# Reading a nanobody interface, one swap at a time

A lone cysteine sits among leucines on a helix, close to loops dotted with glutamates. This is our site on a DUF7678 domain-containing protein from Selenomonas, and our binder is a nanobody.

Target: MYTHGTIQIENETFTYDAKHFDEPSEYGIEGGRISKLGIRKGREVVLNYDRGWVIEPETEGAQLALLAICQKLN

Starting nanobody: QVQLVESGGGSVQAGGSLRLSCAASGTTRLPFRYGWFRQAPGKEREGVAALRLLSGITYYADSVKGRFTVSLDNAKNTVYLQMNSLKPEDTALYYCAASLSIRGILLAPSSYGYWGQGTQVTVSA

Folding the sequences together gives this model.
Amino acid sequence: MYTHGTIQIENETFTYDAKHFDEPSEYGIEGGRISKLGIRKGREVVLNYDRGWVIEPETEGAQLALLAICQKLN
Amino acid sequence: QVQLVESGGGSVQAGGSLRLSCAASGTTRLPFRYGWFRQAPGKEREGVAALRLLSGITYYADSVKGRFTVSLDNAKNTVYLQMNSLKPEDTALYYCAASLSIRGILLAPSSYGYWGQGTQVTVSA
């Protein structure tokens, strides 16, 4: 299943694309349901997970966006 | 600069319960992992319980499984350790720890970069 969306963290807007399943797996984020996740701030990729970490979030905003998406889909 | 402050320690009789709290502050980055550790006099610090932020998955040392529960209140940035059925062997200085890294071994002290001052738990027979 694929989900595209936006997340507002304070004054920052992030867009995301997630591939996720009904069941957790070893390939999911922390063993969760999301197997693929991209988060962008404008044109900048601030996070990329693809069955493993490719770009880890470095800012509080990106980390809070990740947490919100995981609470919803992971 | 993650600051961790433990509270809730004290003395109880065997079979009793305590809940430890660890308030996290002073950071612009999320601690992706929290851990509880303990150290008795003359012994090495050992992992007790840990929690992964993004999945909520918890891990426990065999000696505390079924008796201790770790949990997190994201709104308060506070991690808890509920300790039930306490034994004299649980007597130790308990530390909260946090890591800003998504990766690492959950019950290994070397995987954590931030530590609280510790709170004493004493369990009498």

Every complex here is a computed model, and every outcome is a prediction rather than a measurement. Residues are numbered sequentially along each chain, not by an antibody scheme.

At the outset, the binder's CDR1 loop meets target Gln63, Leu64 and Leu67. CDR2 spans target Glu30 and the helix around Cys70, while CDR3 reaches target Trp53, Glu56 and Pro57. All swaps are in the binder, and each variant is made from and compared with the parent, the best design so far.

## 1. Positions 52, 53 and 57

We change arginine 52 to phenylalanine, leucine 53 to valine and isoleucine 57 to tryptophan. Arg52 rests against target Glu30, which Ile57 grazes, and Leu53 meets target Leu67. Is the combination predicted to be deleterious to binding?

Yes, it is, and no reliable complex emerges. Two new rings may crowd the glutamate, but we cannot blame any single swap.

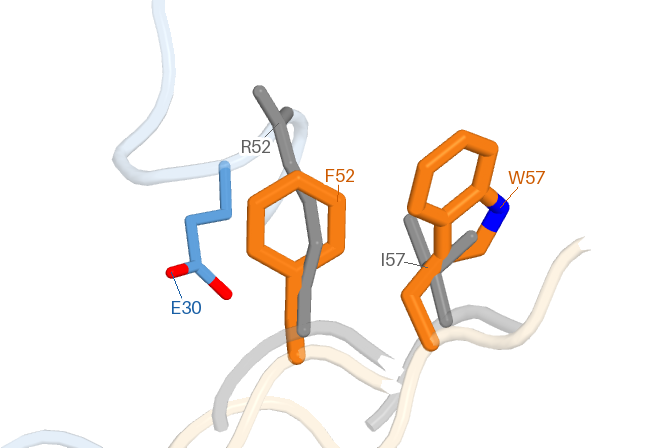
Arginine 52 to phenylalanine and isoleucine 57 to tryptophan near target Glu30, with the variant laid onto the parent's pose, old side chains gray, new ones orange and target residues blue. Only one of the repeated predictions is pictured each time, with dashes for its possible hydrogen bonds; the description keeps to bonds found in a majority of the models.

## 2. Position 28

Thr28, in CDR1, only brushes target Glu60. Does changing threonine 28 to asparagine sacrifice predicted binding strength?

No, strength is preserved. Asn28 lies more fully against Glu60, apparently to little effect, and we keep the parent.

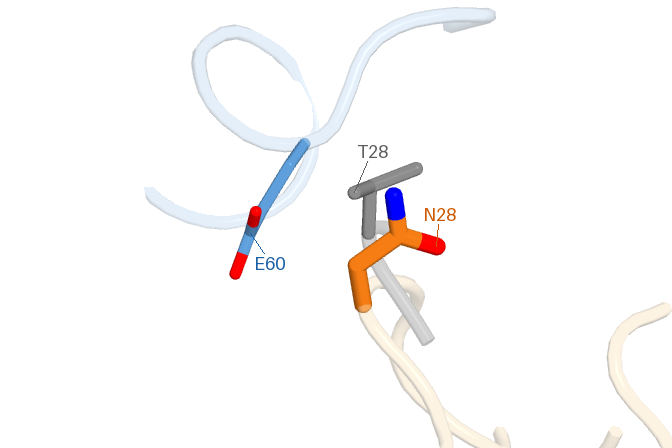
Threonine 28 to asparagine, with target Glu60.

## 3. Position 28

Now take threonine 28 to histidine, putting a ring at that same light contact with target Glu60. We need a binder at least as good as the parent. Does this one clear the bar?

Yes, it is predicted to match the parent, which stays. His28 also just skims Glu60, suggesting a tolerant position at the rim.

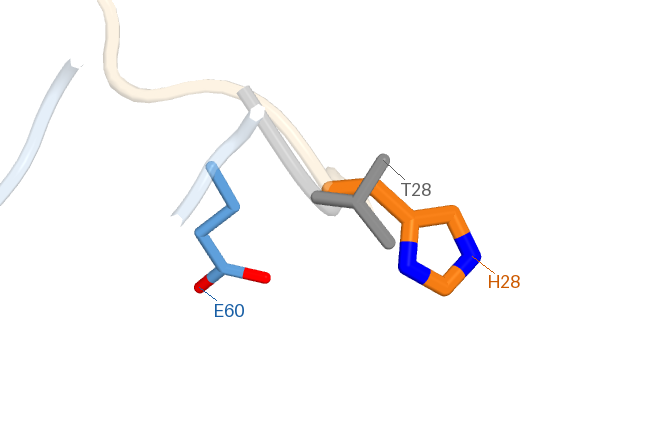
Threonine 28 to histidine, with target Glu60.

## 4. Position 55

Ser55, in CDR2, nestles against target Glu30 and hydrogen-bonds to it. Would changing serine 55 to leucine strengthen the modelled grip?

No, it weakens the grip, leaving the placement uncertain. Leucine has no hydroxyl and needs more room, and either could matter this close to the target's loop.

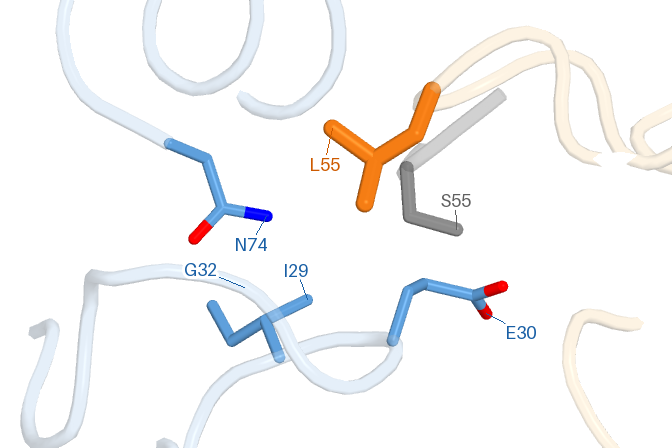
Serine 55 to leucine, with target Ile29, Glu30, Gly32 and Asn74.

## 5. Position 29

Arg29 leans on target Gln63, and we change arginine 29 to isoleucine. As we decide what to keep, should we expect worse binding than the parent's?

No, about the same, so the parent stays. Ile29 touches target Glu60 and Gln63, which suggests that hydrocarbon contact can serve here without a positive charge.

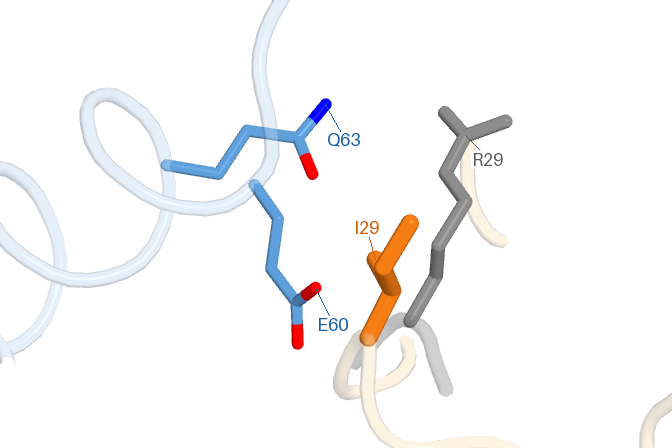
Arginine 29 to isoleucine, with target Glu60 and Gln63 and the parent laid onto the new pose.

## 6. Position 54

Leu54 sits among target Ile29, Glu30, Leu66, Leu67 and Cys70, with backbone hydrogen bonds to Glu30 and Asn74. Is leucine 54 to asparagine deleterious in the prediction?

Yes, and the model cannot settle on a binding arrangement. Asparagine is close to leucine in size, so the likely cost is pushing a polar amide into greasy surroundings.

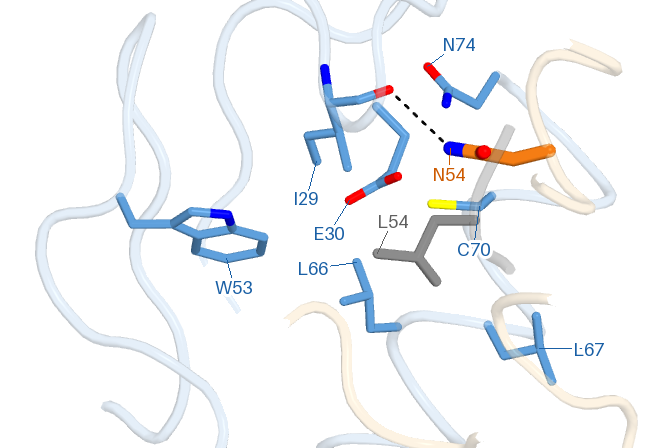
Leucine 54 to asparagine, with target residues including Leu66, Leu67 and Cys70.

## 7. Position 32

The ring of Phe32 lies against target Gln63. Does phenylalanine 32 to tyrosine sacrifice any computed strength?

No, strength holds, and the parent remains. Tyr32 hydrogen-bonds to Gln63 in place of the packing contact, seemingly an even trade.

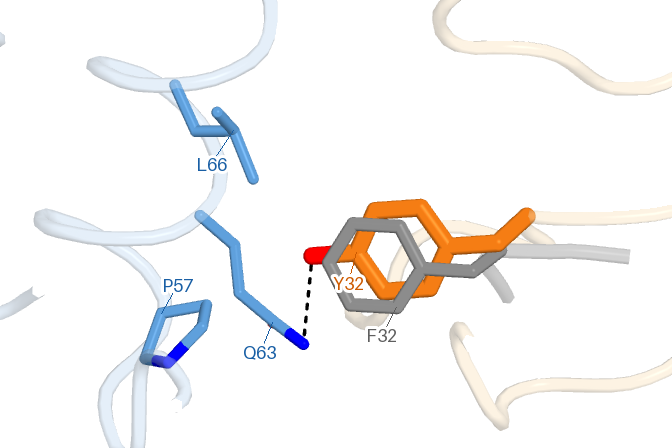
Phenylalanine 32 to tyrosine, with target Pro57, Gln63 and Leu66.

## 8. Position 29

We return to the residue resting on target Gln63 and change arginine 29 to glutamate. Is this variant expected to be at least the parent's equal?

No, it falls short, with no dependable docking. Since isoleucine is tolerated, losing the positive charge is an unlikely cause. More probably, the new negative charge is repelled by nearby target glutamates.

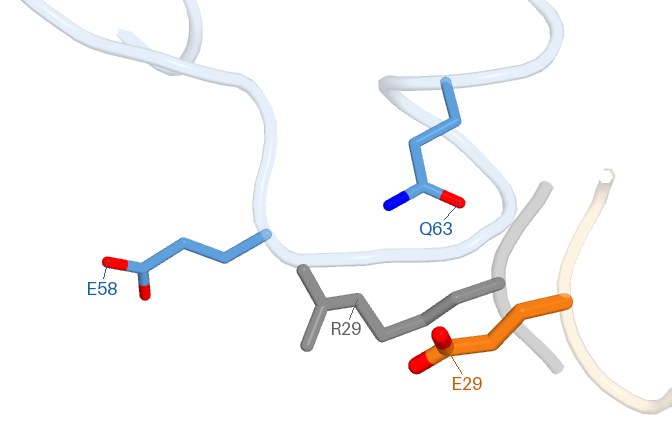
Arginine 29 to glutamate, with target Glu58 and Gln63.

## 9. Position 52

Arg52 lies alongside target Glu30. Would arginine 52 to tyrosine tighten the predicted hold?

No, binding stays roughly where it is, and so we keep the parent. Tyr52 still contacts Glu30, although binder Ser55 loses a hydrogen bond to that residue. A ring, it seems, can fit at this position.

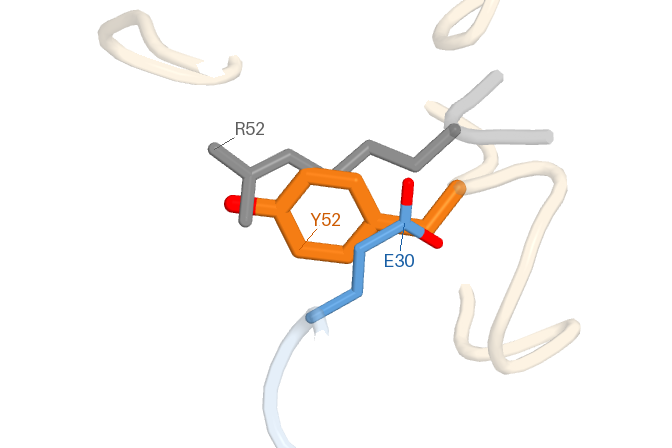
Arginine 52 to tyrosine, with target Glu30.

## 10. Positions 33, 52 and 105

Next come arginine 33 to tyrosine, arginine 52 to asparagine and isoleucine 105 to aspartate. Of the old residues, only Arg52 steadily touches the target, at Glu30. In choosing what to keep, should we expect this variant to bind worse?

No, it should bind far better, and it becomes the parent. Tyr33 and Asn52 both press against Glu30 and hydrogen-bond to it, while Asp105 makes no lasting contact. Binder Arg29 gains target Leu64, Leu53 leaves target Leu67, and Leu54 loses target Ile29 and its backbone bond to Glu30.

Well-placed neutral donors may suit a carboxylate better than an arginine that merely lies beside it. Still, the credit belongs to the three swaps together.

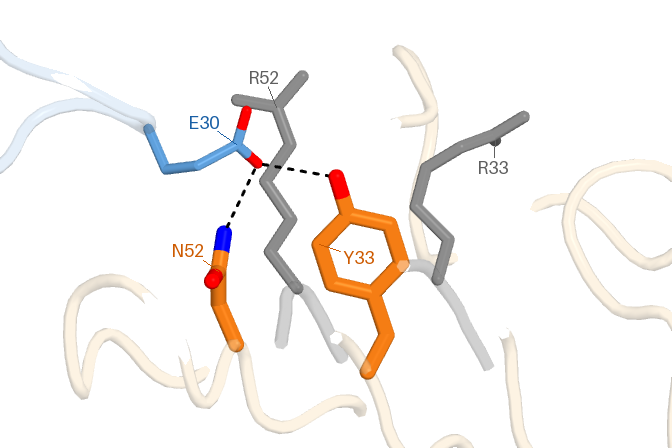
Arginine 52 to asparagine and arginine 33 to tyrosine, with target Glu30.

## 11. Positions 29, 55 and 100

We change arginine 29 to phenylalanine, serine 55 to arginine and leucine 100 to tryptophan. Arg29 now contacts target Glu60 and Leu64 and hydrogen-bonds to Gln63, which Leu100 grazes. Ser55 bonds to the backbone of target Glu30. Is this set predicted to be deleterious?

Yes, severely, and no trustworthy complex forms. Crowding at 55 would fit the earlier leucine result, though either new ring could also contribute.

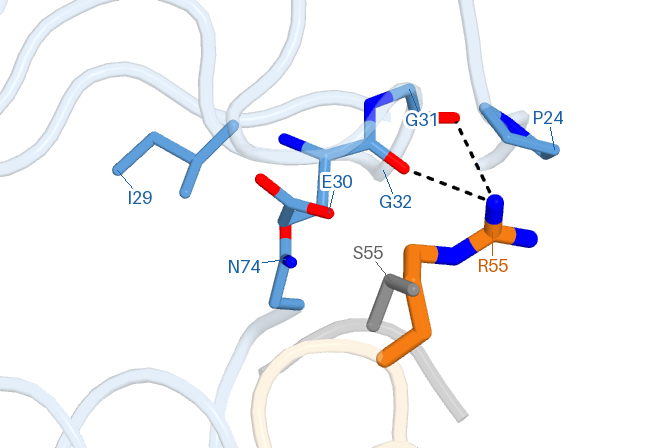
Serine 55 to arginine, with target residues including Ile29, Glu30, Gly31 and Gly32.

## 12. Position 57

Ile57 sits against target Gly31. Does isoleucine 57 to leucine give up modelled strength?

No, strength is preserved, and the parent stands. Leu57 brushes target Glu30 instead, so the exact branching here appears unimportant.

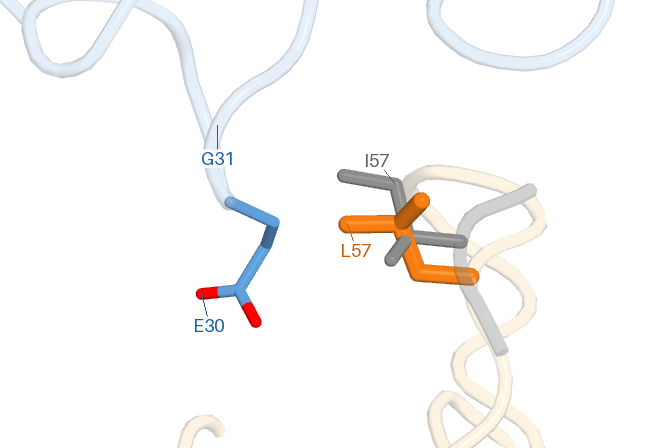
Isoleucine 57 to leucine, with target Glu30 and Gly31.

## 13. Position 101

Ser101, in CDR3, has no persistent contact with the target. We change serine 101 to arginine. Does the variant reach the bar the parent sets?

Yes, it is predicted to surpass it, and we carry Arg101 forward. The arginine only skims target Pro57, Glu58 and Gln63. Such faint contacts explain little, but attraction to this acidic stretch may help.

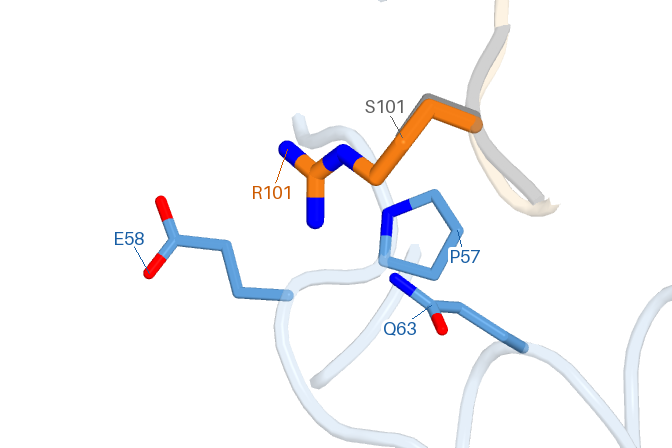
Serine 101 to arginine, with target Pro57, Glu58 and Gln63.

## 14. Position 31

Pro31 makes glancing contact with target Leu67. Would proline 31 to valine strengthen the computed grip?

Yes, it does, and Val31 joins the parent. Its own contact stays just as faint, but its neighbors shift. Binder Arg29 gains a salt bridge to target Glu10, giving up its packing against Glu60 and its hydrogen bond to Gln63. Binder Leu30 moves from target Leu67 to Glu60 and Leu64. Removing proline's backbone constraint plausibly lets CDR1 settle differently.

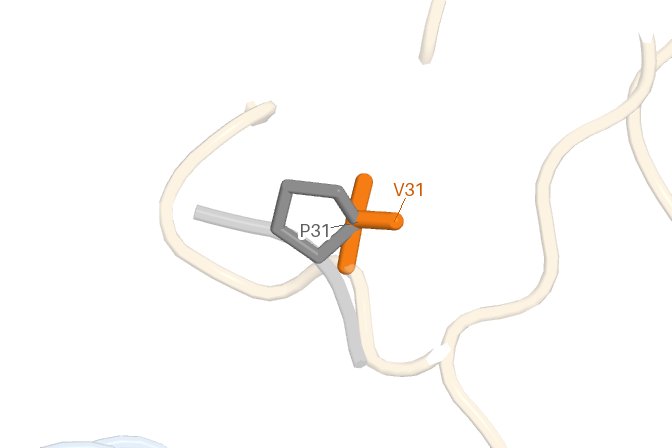
Proline 31 to valine, with no target residue close enough to draw.

## 15. Positions 33, 57 and 113

Consider tyrosine 33 to glycine, isoleucine 57 to leucine and glycine 113 to alanine. Tyr33 hydrogen-bonds to target Glu30, Ile57 touches target Gly31, and Gly113 has no steady partner. Weighing whether to keep this variant, should we expect worse binding?

No, about the same, and the parent stays. Gly33 loses Glu30, Leu57 keeps Gly31, and Ala113 finds no partner. Binder Arg103 gains target Trp53 and a salt bridge to Glu56, and Ile102 gains target Pro57. Meanwhile binder Phe32 loses target Leu66, and Leu100 its backbone bond to target Gln63. The gains may offset the losses, but Tyr33 looks dispensable in this setting.

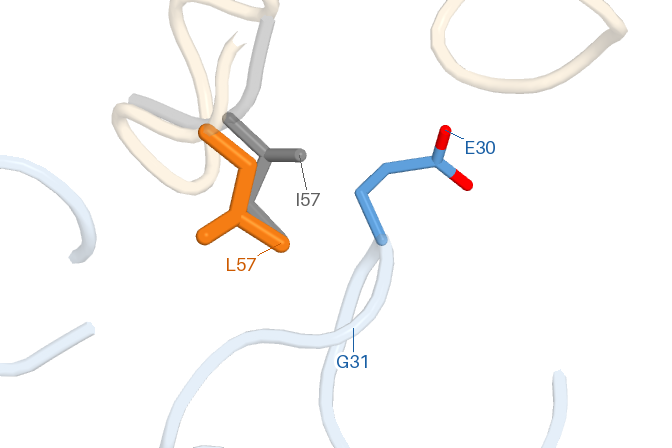
Isoleucine 57 to leucine, with target Glu30 and Gly31.

## 16. Positions 33, 53 and 57

Now try tyrosine 33 to glutamate, leucine 53 to tryptophan and isoleucine 57 to leucine. Tyr33 bonds to target Glu30, Leu53 has no regular contact, and Ile57 meets target Gly31. Are these swaps deleterious to predicted binding?

Yes, strongly, and the binder finds no convincing position. Both Leu57 and the loss of tyrosine have been tolerated, so suspicion falls on a new acid facing Glu30, the bulk of Trp53, or both.

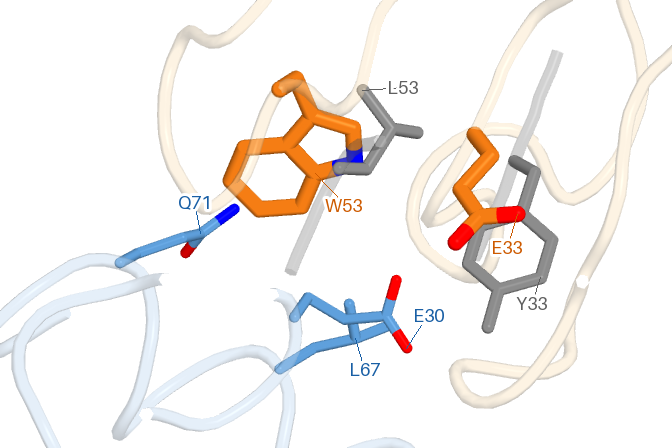
Tyrosine 33 to glutamate and leucine 53 to tryptophan, with target Glu30, Leu67 and Gln71.

## 17. Position 113

Gly113, late in CDR3, makes no steady target contact. Does glycine 113 to alanine, on its own, sacrifice expected strength?

No, strength is maintained, and we retain the parent. The added methyl group makes no contact either, and presumably lies outside the interface.

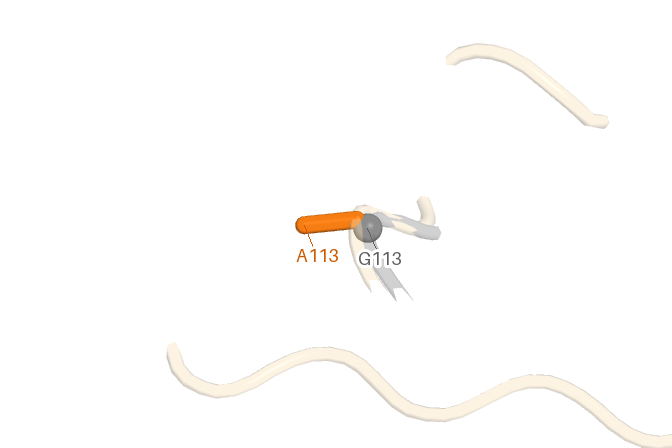
Glycine 113 to alanine, with no target residue close enough to draw.

## 18. Positions 100, 101 and 105

We change leucine 100 to threonine, arginine 101 to serine and aspartate 105 to isoleucine, the latter two restoring starting residues. The backbone of Leu100 hydrogen-bonds to target Gln63, while the others have no steady contact in this parent. Does the variant measure up?

No, it is predicted to fall far short. Thr100 merely grazes Gln63, and Ser101 and Ile105 remain unengaged, although binder Arg103 gains a salt bridge to target Glu56. Undoing the favorable Arg101 probably contributes, but we cannot apportion the loss.

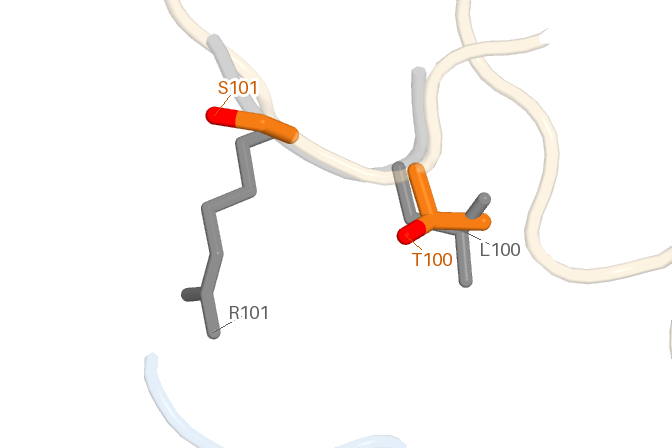
Leucine 100 to threonine and arginine 101 to serine, with no target residue close enough to draw.

## 19. Position 54

Leu54 is surrounded by target Glu30, Leu66, Leu67 and Cys70, and its backbone bonds to Asn74. Would leucine 54 to glutamine firm up the modelled grip?

No, it weakens it greatly, leaving no credible bound arrangement. A longer amide fares poorly just as asparagine does, pointing to a need for hydrophobic character.

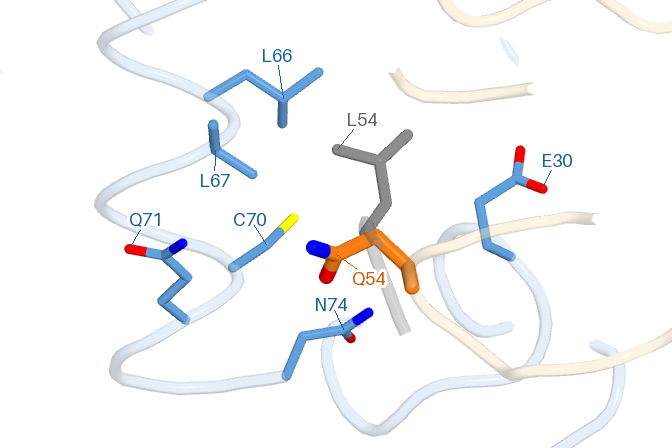
Leucine 54 to glutamine, with target residues including Leu66, Leu67 and Cys70.

## What this target wants

The best design comes from variant 14 and carries Val31, Tyr33, Asn52, Arg101 and Asp105. It is predicted to bind far better than the starting nanobody, with a confidently modelled interface.

Final nanobody: QVQLVESGGGSVQAGGSLRLSCAASGTTRLVFYYGWFRQAPGKEREGVAALNLLSGITYYADSVKGRFTVSLDNAKNTVYLQMNSLKPEDTALYYCAASLRIRGDLLAPSSYGYWGQGTQVTVSA

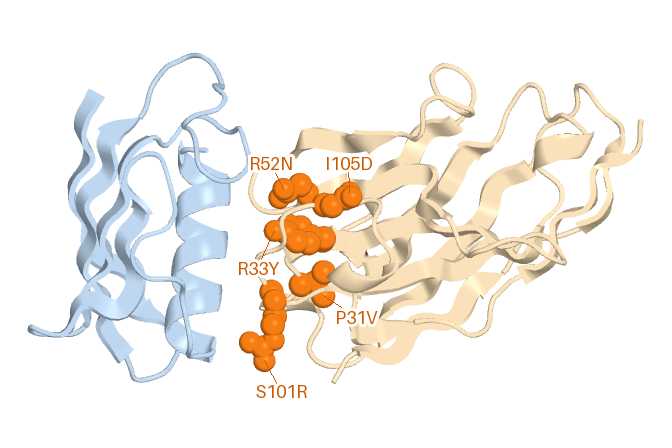
The final complex, with the target pale blue, the binder pale orange and side chains that differ from the start shown as orange spheres.

The predictions favor a hydrophobic leucine at binder position 54, against target Leu66, Leu67 and Cys70, with binder Phe32 and Leu30 covering more of that helix. Around target Glu30 they favor neutral hydrogen-bond donors: a small Ser55, plus Asn52 and Tyr33, though those two arrive together and the tyrosine can be spared in one combination.

Near the target's other acids, the models favor arginine at 101 and accommodate it at 29, where it finally bridges to target Glu10 and Glu60. They prefer valine to proline at 31. CDR3 completes the interface, with the backbone of Leu100 bonded to target Gln63 and Ile102 against target Trp53 and Glu56. Positions 28, 57 and 113 tolerate the modest swaps tried there.

What the predictions disfavor is a polar amide at 54, a bulky residue at 55 and negative charge at 29, and, less certainly, an acid at 33 or a tryptophan at 53.